# Replacements in a nanobody against EthD

The target was the ethyl tert-butyl ether degradation protein EthD from Hirsutella.

Target sequence: MPAIVMITYARSPDLQFNHSHYYSTHMPLCNQKWAKYGFQSWDVVEMTEDSPYALMCVMRWTSMEAYQKAMQEEGAEIMADIKNFTNVRPVALKGTVKEQWSAGK

Starting nanobody, numbered sequentially like the target: QVQLVESGGGLAKPGGSLRLSCVATGTGFRPFYMGWYRQAPGKDRELVAEISAGGSAKYADSVKGRFTISRDDAKNAVYLQMSDLKSEDTAVYYCNIEAFRTGSDIFEFFEYWGQGTRVTVSS

Predicted structure:
Amino acid sequence: MPAIVMITYARSPDLQFNHSHYYSTHMPLCNQKWAKYGFQSWDVVEMTEDSPYALMCVMRWTSMEAYQKAMQEEGAEIMADIKNFTNVRPVALKGTVKEQWSAGK
Amino acid sequence: QVQLVESGGGLAKPGGSLRLSCVATGTGFRPFYMGWYRQAPGKDRELVAEISAGGSAKYADSVKGRFTISRDDAKNAVYLQMSDLKSEDTAVYYCNIEAFRTGSDIFEFFEYWGQGTRVTVSS
Repeated sequence: MPAIVMITYARSPDLQFNHSHYYSTHMPLCNQKWAKYGFQSWDVVEMTEDSPYALMCVMRWTSMEAYQKAMQEEGAEIMADIKNFTNVRPVALKGTVKEQWSAGK
Repeated sequence: QVQLVESGGGLAKPGGSLRLSCVATGTGFRPFYMGWYRQAPGKDRELVAEISAGGSAKYADSVKGRFTISRDDAKNAVYLQMSDLKSEDTAVYYCNIEAFRTGSDIFEFFEYWGQGTRVTVSS
């Protein structure tokens, strides 16, 4: 069953976030490391001001098992790069897709 | 529990060398960040050197060209080779490791600190 993993970055007065590094280095590193593990797509979402999160990366995987394998085998360099773009410890929210719907496409 | 065992501190003369070692004991975890910090009396703890899982190293300006950080993933160990020691390098040096447990989500990682090893540089 497909999985969605949302990597969240909490909003705070002290938040530092280097968007250039995130888009040009961190996310391409994820693509490089996880391409062979069923990593399907991602969206980086700038959250609205009323959200407790400043930014979220929504990742789509062929399965939760694929995500878990990718993390265990090729996650260490990804984790080490986080300090290069933010001072916030990200929180991962994850689950399996049980139902889906799409309008007119 | 993971424990950090630091060694290699001691007394050195200016211009001398020391090699600090930090070994993370235990199994079922994978370090992705390892670093050395130091704290001199009356000062805040400061970063000395850090090394990522990919081998990328960063150094404080005060130690660039004199200190070298390295890691041995088979032993879950991090090393700090200190050369051309100066009196300003006198401090307690602390090992810092961030790791995730095998089988757990990597975003549920842990941070570990050593007890510290004293380095004294004096004539």

All structures and binding outcomes here are predictions from computed models of the complex, not measurements.

## Mutant 1: F107D

F107D, in the binder's CDR3, was predicted to weaken binding. The phenylalanine had rested against the target's I7, M79, P90 and A92, with a backbone hydrogen bond to R89. In a shifted pose, the aspartate hydrogen-bonded to the target's Y67, paired backbones with A92 and formed a salt bridge with K94. These polar links apparently could not make up for the loss of hydrophobic packing, so the starting design remained the current lead.

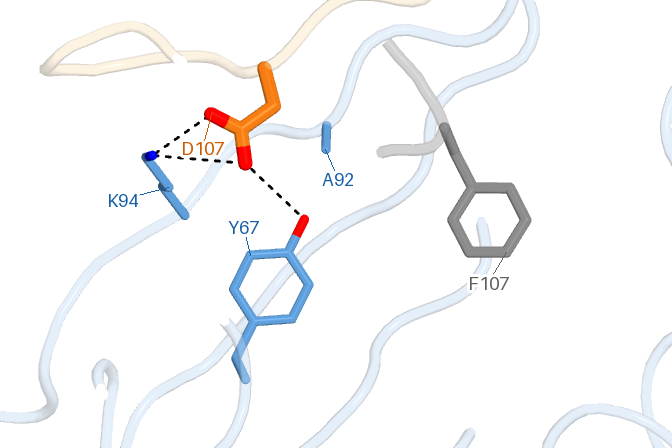
F107D near the target's Y67, A92 and K94, with the old binder overlaid on the new pose, the old side chain gray, the new one orange and target residues blue. Throughout, dashed lines are the polar contacts of just the one model drawn; the text goes by what most predictions agree on, which may be fewer bonds.

## Mutant 2: I106Q

The neighboring replacement, I106Q, left predicted binding about the same. Isoleucine had lain along a target helix at M71, G75 and M79, whereas glutamine hydrogen-bonded to the target's K94. The pose shifted, moving the binder's F32 from target residues A76 and M79 to I82, K83 and V88. The isoleucine's packing seemed dispensable, but the mutant offered no advantage and was not kept.

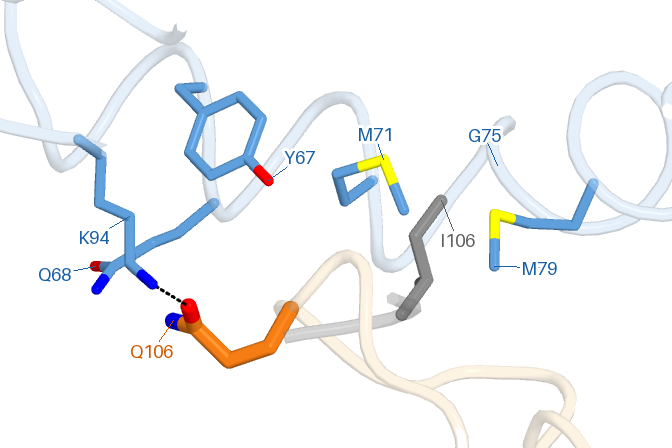
I106Q shown with the target's Y67, Q68, M71, G75, M79 and K94.

## Mutant 3: R30I

In CDR1, R30I was predicted to strengthen binding. The arginine had hydrogen-bonded to the backbone of the target's Q72, while the isoleucine settled against A76 and A80. Alanines leave a flat, nonpolar stretch on a helix, which plausibly suited a compact hydrophobic side chain better than a long, charged one. The accompanying shift in pose may also have helped, as the binder's F32 left A76 and M79 for the target's I82, N87 and V88. This mutant became the current lead.

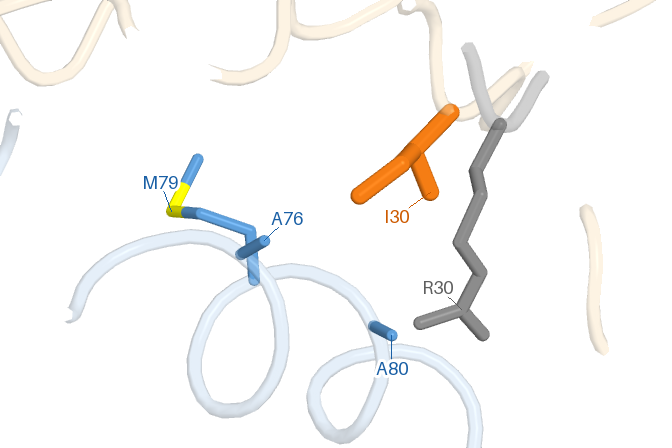
R30I beside the target's A76, M79 and A80, with the old binder overlaid on the new pose.

## Mutant 4: F107D

Made on the R30I background, F107D again weakened predicted binding. Here the phenylalanine had been nestled among the target's I7, M71, M79, I82, P90 and A92. With aspartate, the nanobody took up a different pose, making the same polar links to Y67, A92 and K94 as before. A small, charged side chain was probably a poor substitute on so greasy a surface, and F107 stayed.

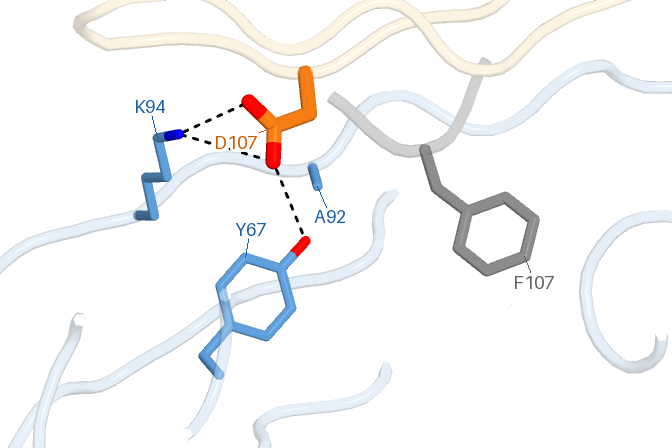
F107D with the target's Y67, A92 and K94, the old binder superimposed on the new pose.

## Mutant 5: I106V

Predicted binding hardly moved with I106V. In the current lead, the isoleucine only grazed the target's Y67, M71 and K94, and valine did likewise. Trimming a carbon from such a loosely engaged side chain changed little, and the replacement was not carried forward.

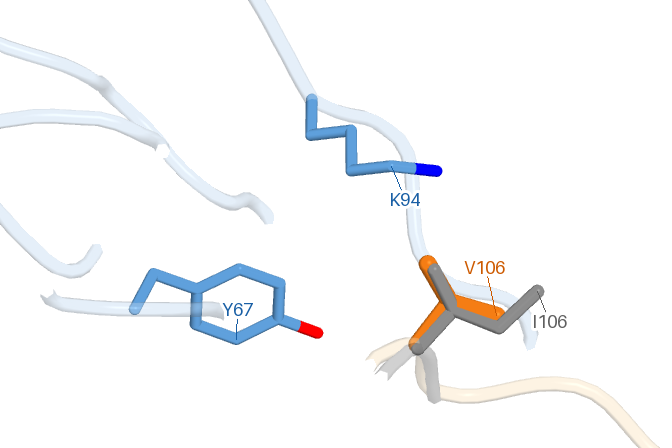
I106V alongside the target's Y67 and K94.

## Mutant 6: G54N

G54N, in CDR2, was predicted to make binding stronger. Glycine had only brushed the target's K83. Asparagine lay against K83 and N87 and hydrogen-bonded to Q16, so its small amide seemed well matched to this polar area. Elsewhere, the binder's S52 gained a hydrogen bond to the backbone of target N87, while I30 picked up the target's M79 and F100 its I82. R30I/G54N became the current lead.

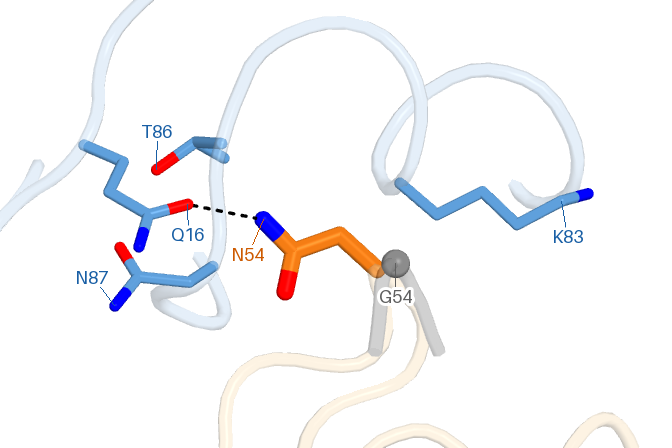
G54N among the target's Q16, K83, T86 and N87.

## Mutant 7: T102I

The CDR3 replacement T102I made no real difference to predicted binding. Threonine had made only glancing contact with the target's A76 and M79, and isoleucine sat more firmly on A76. This modest addition of nonpolar contact was apparently too little to matter, so the current lead kept its threonine.

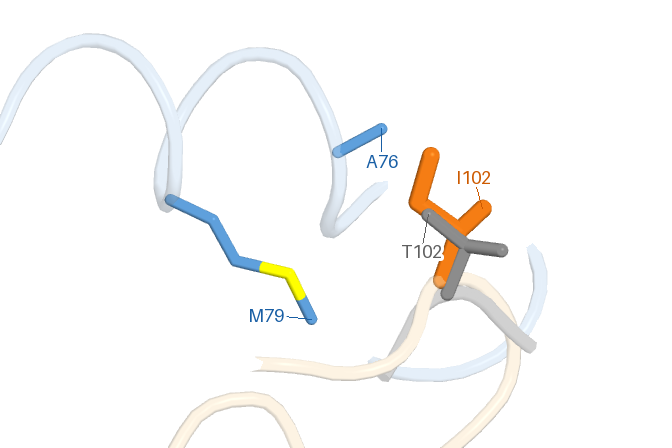
T102I next to the target's A76 and M79.

## Mutant 8: F107D

On the R30I/G54N background, F107D was predicted to weaken binding sharply. The ring's packing against the target's I7, M71, P90 and A92 gave way to a different pose, with aspartate once more bonded to Y67, the A92 backbone and K94. The loss on every background pointed to the ring as a hydrophobic anchor that a salt bridge and hydrogen bonds could not replace. The mutant was dropped.

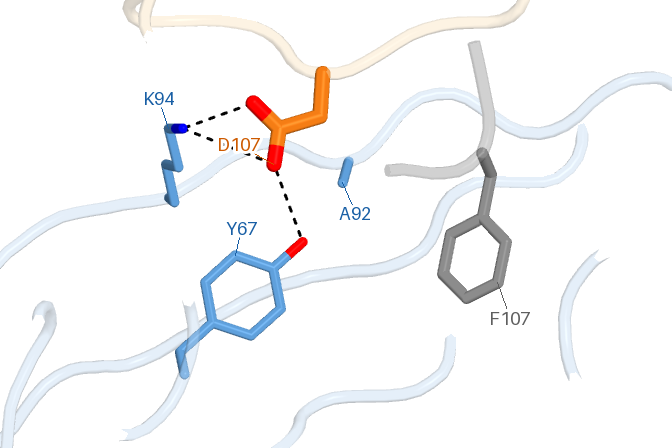
F107D and the target's Y67, A92 and K94, with the old binder laid over the new pose.

## Mutant 9: F32T

With F32T in CDR1, the modeled binding weakened. Phenylalanine had spanned the target's I82 and the loop residues N87, V88 and R89. Threonine ended up on the helix at M79 and A80, with the nanobody in a different pose. It was probably too small to bridge helix and loop as the ring had, and F32 was retained.

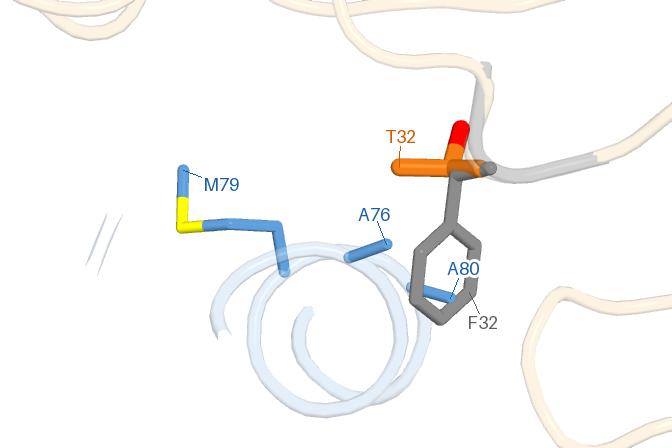
F32T near the target's A76, M79 and A80, with the old binder overlaid on the new pose.

## Mutant 10: F100L

F100L, in CDR3, was also predicted to weaken binding. The phenylalanine had touched the target's M79, I82 and P90, and leucine held on to M79 alone. Both side chains are hydrophobic, which suggested that the ring's breadth and reach mattered too. The current lead was unchanged.

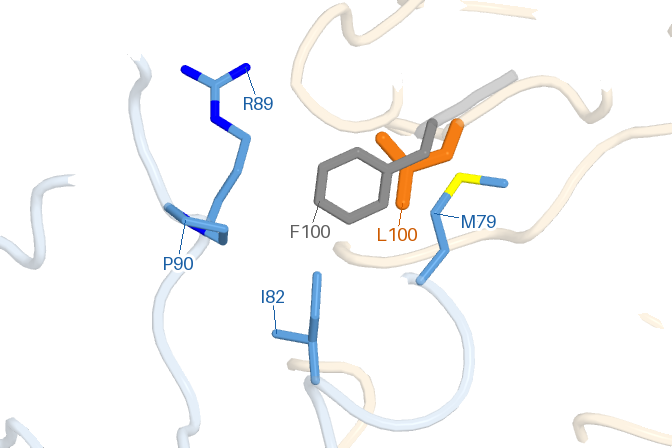
F100L shown with the target's M79, I82, R89 and P90.

## Mutant 11: F32Y

F32Y brought a large drop in predicted binding. Although tyrosine adds only a hydroxyl, its ring left the phenylalanine's site at the target's I82, N87, V88 and R89 and lay on A76, M79 and A80. The site may have had neither room nor a partner for that hydroxyl. Together with the threonine result, this suggested a close fit for phenylalanine, which stayed in place.

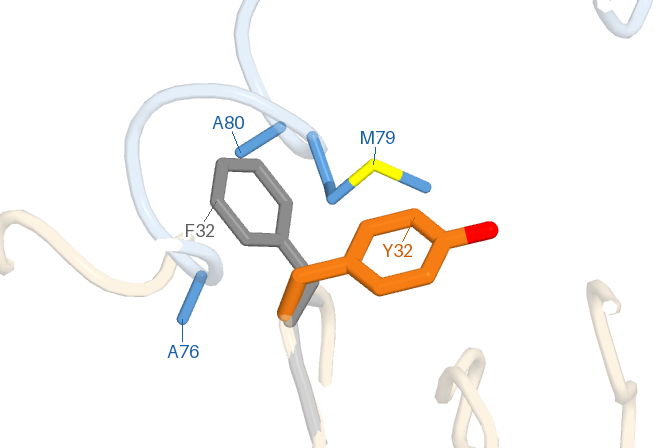
F32Y by the target's A76, M79 and A80, the old binder superimposed on the new pose.

## Mutant 12: G103H

Binding was predicted to be essentially unchanged by G103H. This CDR3 glycine had scarcely met the target's Q72, while histidine hydrogen-bonded to that residue's backbone. Nonpolar contacts were reshuffled too, with the binder's I30 moving from target M79 to A76 and its F107 gaining M79. The new hydrogen bond brought no net benefit, and the replacement was set aside.

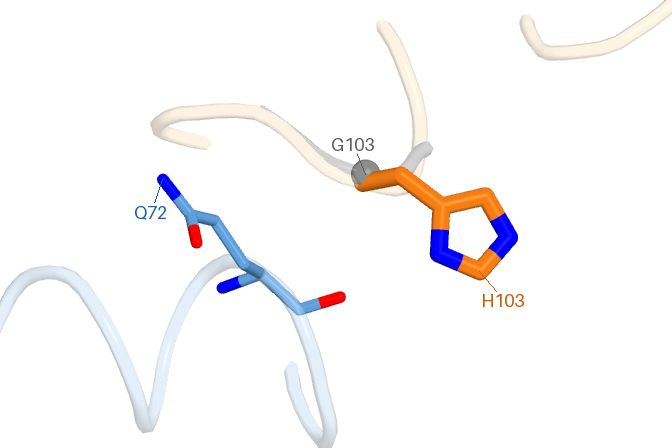
G103H beside the target's Q72.

## Mutant 13: S52Y

In CDR2, S52Y was predicted to weaken binding greatly. Serine had both touched the target's N87 and hydrogen-bonded to its backbone, but tyrosine kept only the packing. The binder's Y33 also lost its hold on target R89, including a hydrogen bond to the backbone. The bulky ring probably kept the nanobody from sitting closely against this loop, and the serine was retained.

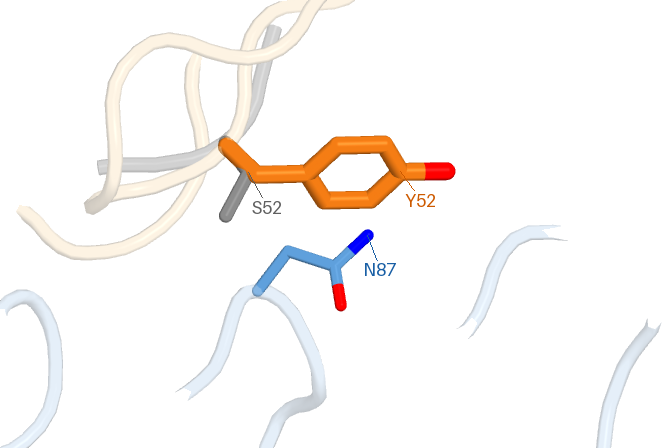
S52Y next to the target's N87.

## Mutant 14: D105Y

Predicted binding was far weaker with D105Y in CDR3. The aspartate had lain against the target's Y67, hydrogen-bonded to it and formed a salt bridge with K94. Tyrosine merely skimmed A92 and K94, and the pose shifted. Losing the charge opposite the lysine, adding bulk, or both could have been responsible. The current lead kept D105.

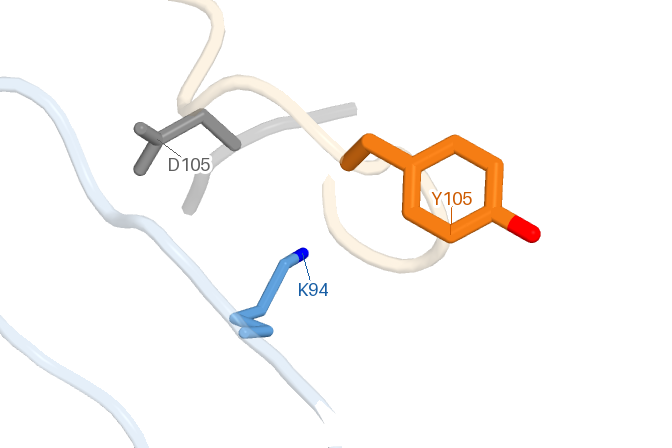
D105Y near the target's K94, with the old binder overlaid on the new pose.

## Mutant 15: A53L

A53L, in CDR2, had little effect on predicted binding. Alanine and leucine both leaned on the target's K83, and the longer side chain found no new partner. The position seemed to have room to spare but little to gain from it, so alanine stayed.

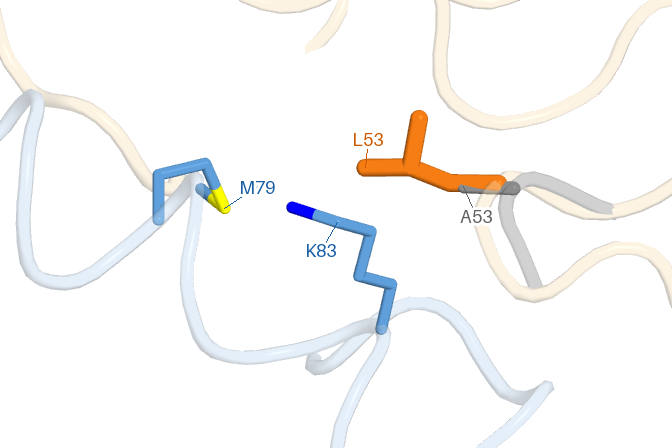
A53L with the target's M79 and K83.

## Mutant 16: G103T

G103T was predicted to weaken binding. Glycine's faint contact with the target's Q72 disappeared, and threonine made no lasting contact of its own, so the contacts offered little explanation. Size alone was an unlikely cause, since histidine had been tolerated. Threonine's branching near the backbone may have suited the loop's shape poorly, and the mutant was not kept.

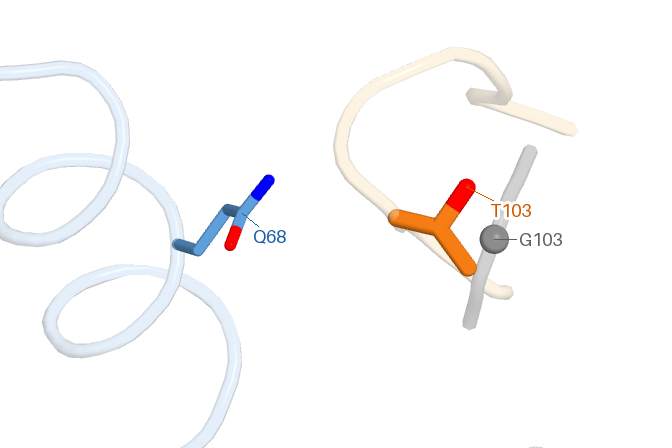
G103T and the target's Q68, with the old binder laid over the new pose.

## Mutant 17: I106G

I106G was predicted to strengthen binding. In the current lead, isoleucine had packed against the target's M71, G75, I78 and M79, whereas glycine only brushed Y67 and M71. The binder's I30 moved from target M79 to A76 and A80, and N54 gained T86, while D105 lost its hydrogen bond to Y67.

Those contacts did not clearly explain the gain. Glutamine and valine had both been neutral here on earlier backgrounds, so removing the side chain altogether may have given CDR3 the room or flexibility to settle better. The replacement was kept.

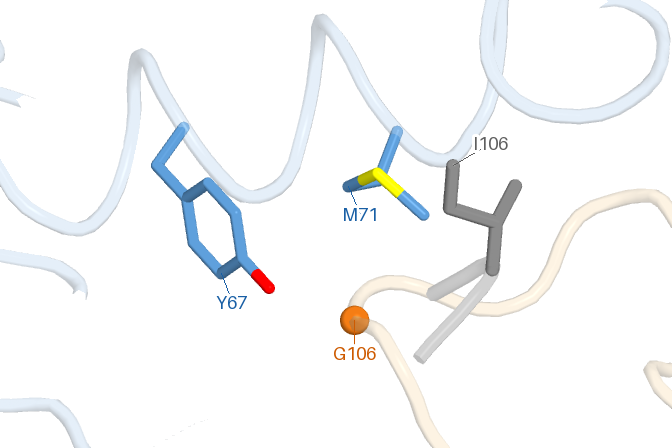
I106G beside the target's Y67 and M71.

## The final design: R30I/G54N/I106G

The best design overall carried R30I/G54N/I106G. It was predicted to bind far more strongly than the starting nanobody, and its interface was modeled with confidence.

Final sequence: QVQLVESGGGLAKPGGSLRLSCVATGTGFIPFYMGWYRQAPGKDRELVAEISANGSAKYADSVKGRFTISRDDAKNAVYLQMSDLKSEDTAVYYCNIEAFRTGSDGFEFFEYWGQGTRVTVSS

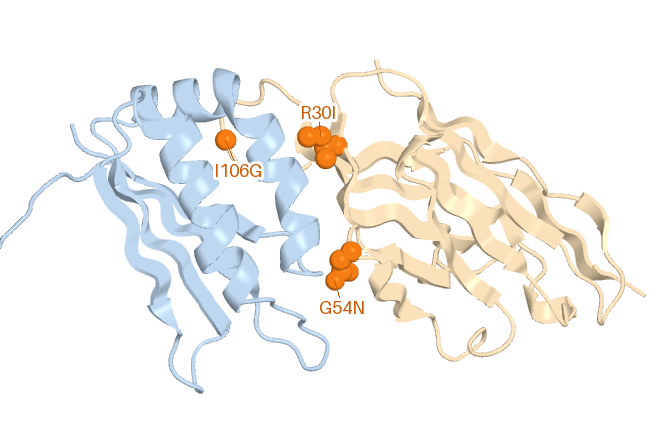
The whole final complex, with the target pale blue, the binder pale orange and the side chains that differ from the start as orange spheres.

## What EthD wants from a binder

The predictions favored a hydrophobic core built on the binder's phenylalanines. In the final model, F107 sat among the target's I7, W34, Y67, M71, M79 and A92, F100 covered M71 and M79, and F32 spanned I82 and the N87–R89 loop. The binder's F109, never varied, added packing on M79, R89 and P90. Nearby, an aliphatic side chain at binder position 30 suited the target's A76 and A80.

Around the target's polar loops, the models favored small hydrogen-bonding residues, with the binder's S52 meeting the N87 backbone and N54 reaching Q16. The binder's Y33 bonded to the backbone of R89, and its E98 and E108 formed salt bridges with R89 and K94, though none of these was varied. Aspartate was preferred to tyrosine at binder position 105, but it ended up against the target's Q68 and Q72, so its earlier salt bridge may not have been essential. Position 106 did best with no side chain.

The predictions argued against trading the ring at binder position 107 for an acid, shrinking F32 or F100, placing tyrosine at 32, 52 or 105, and putting threonine at 103. Extra hydrophobic bulk at 53 or 102 was tolerated but brought no predicted gain.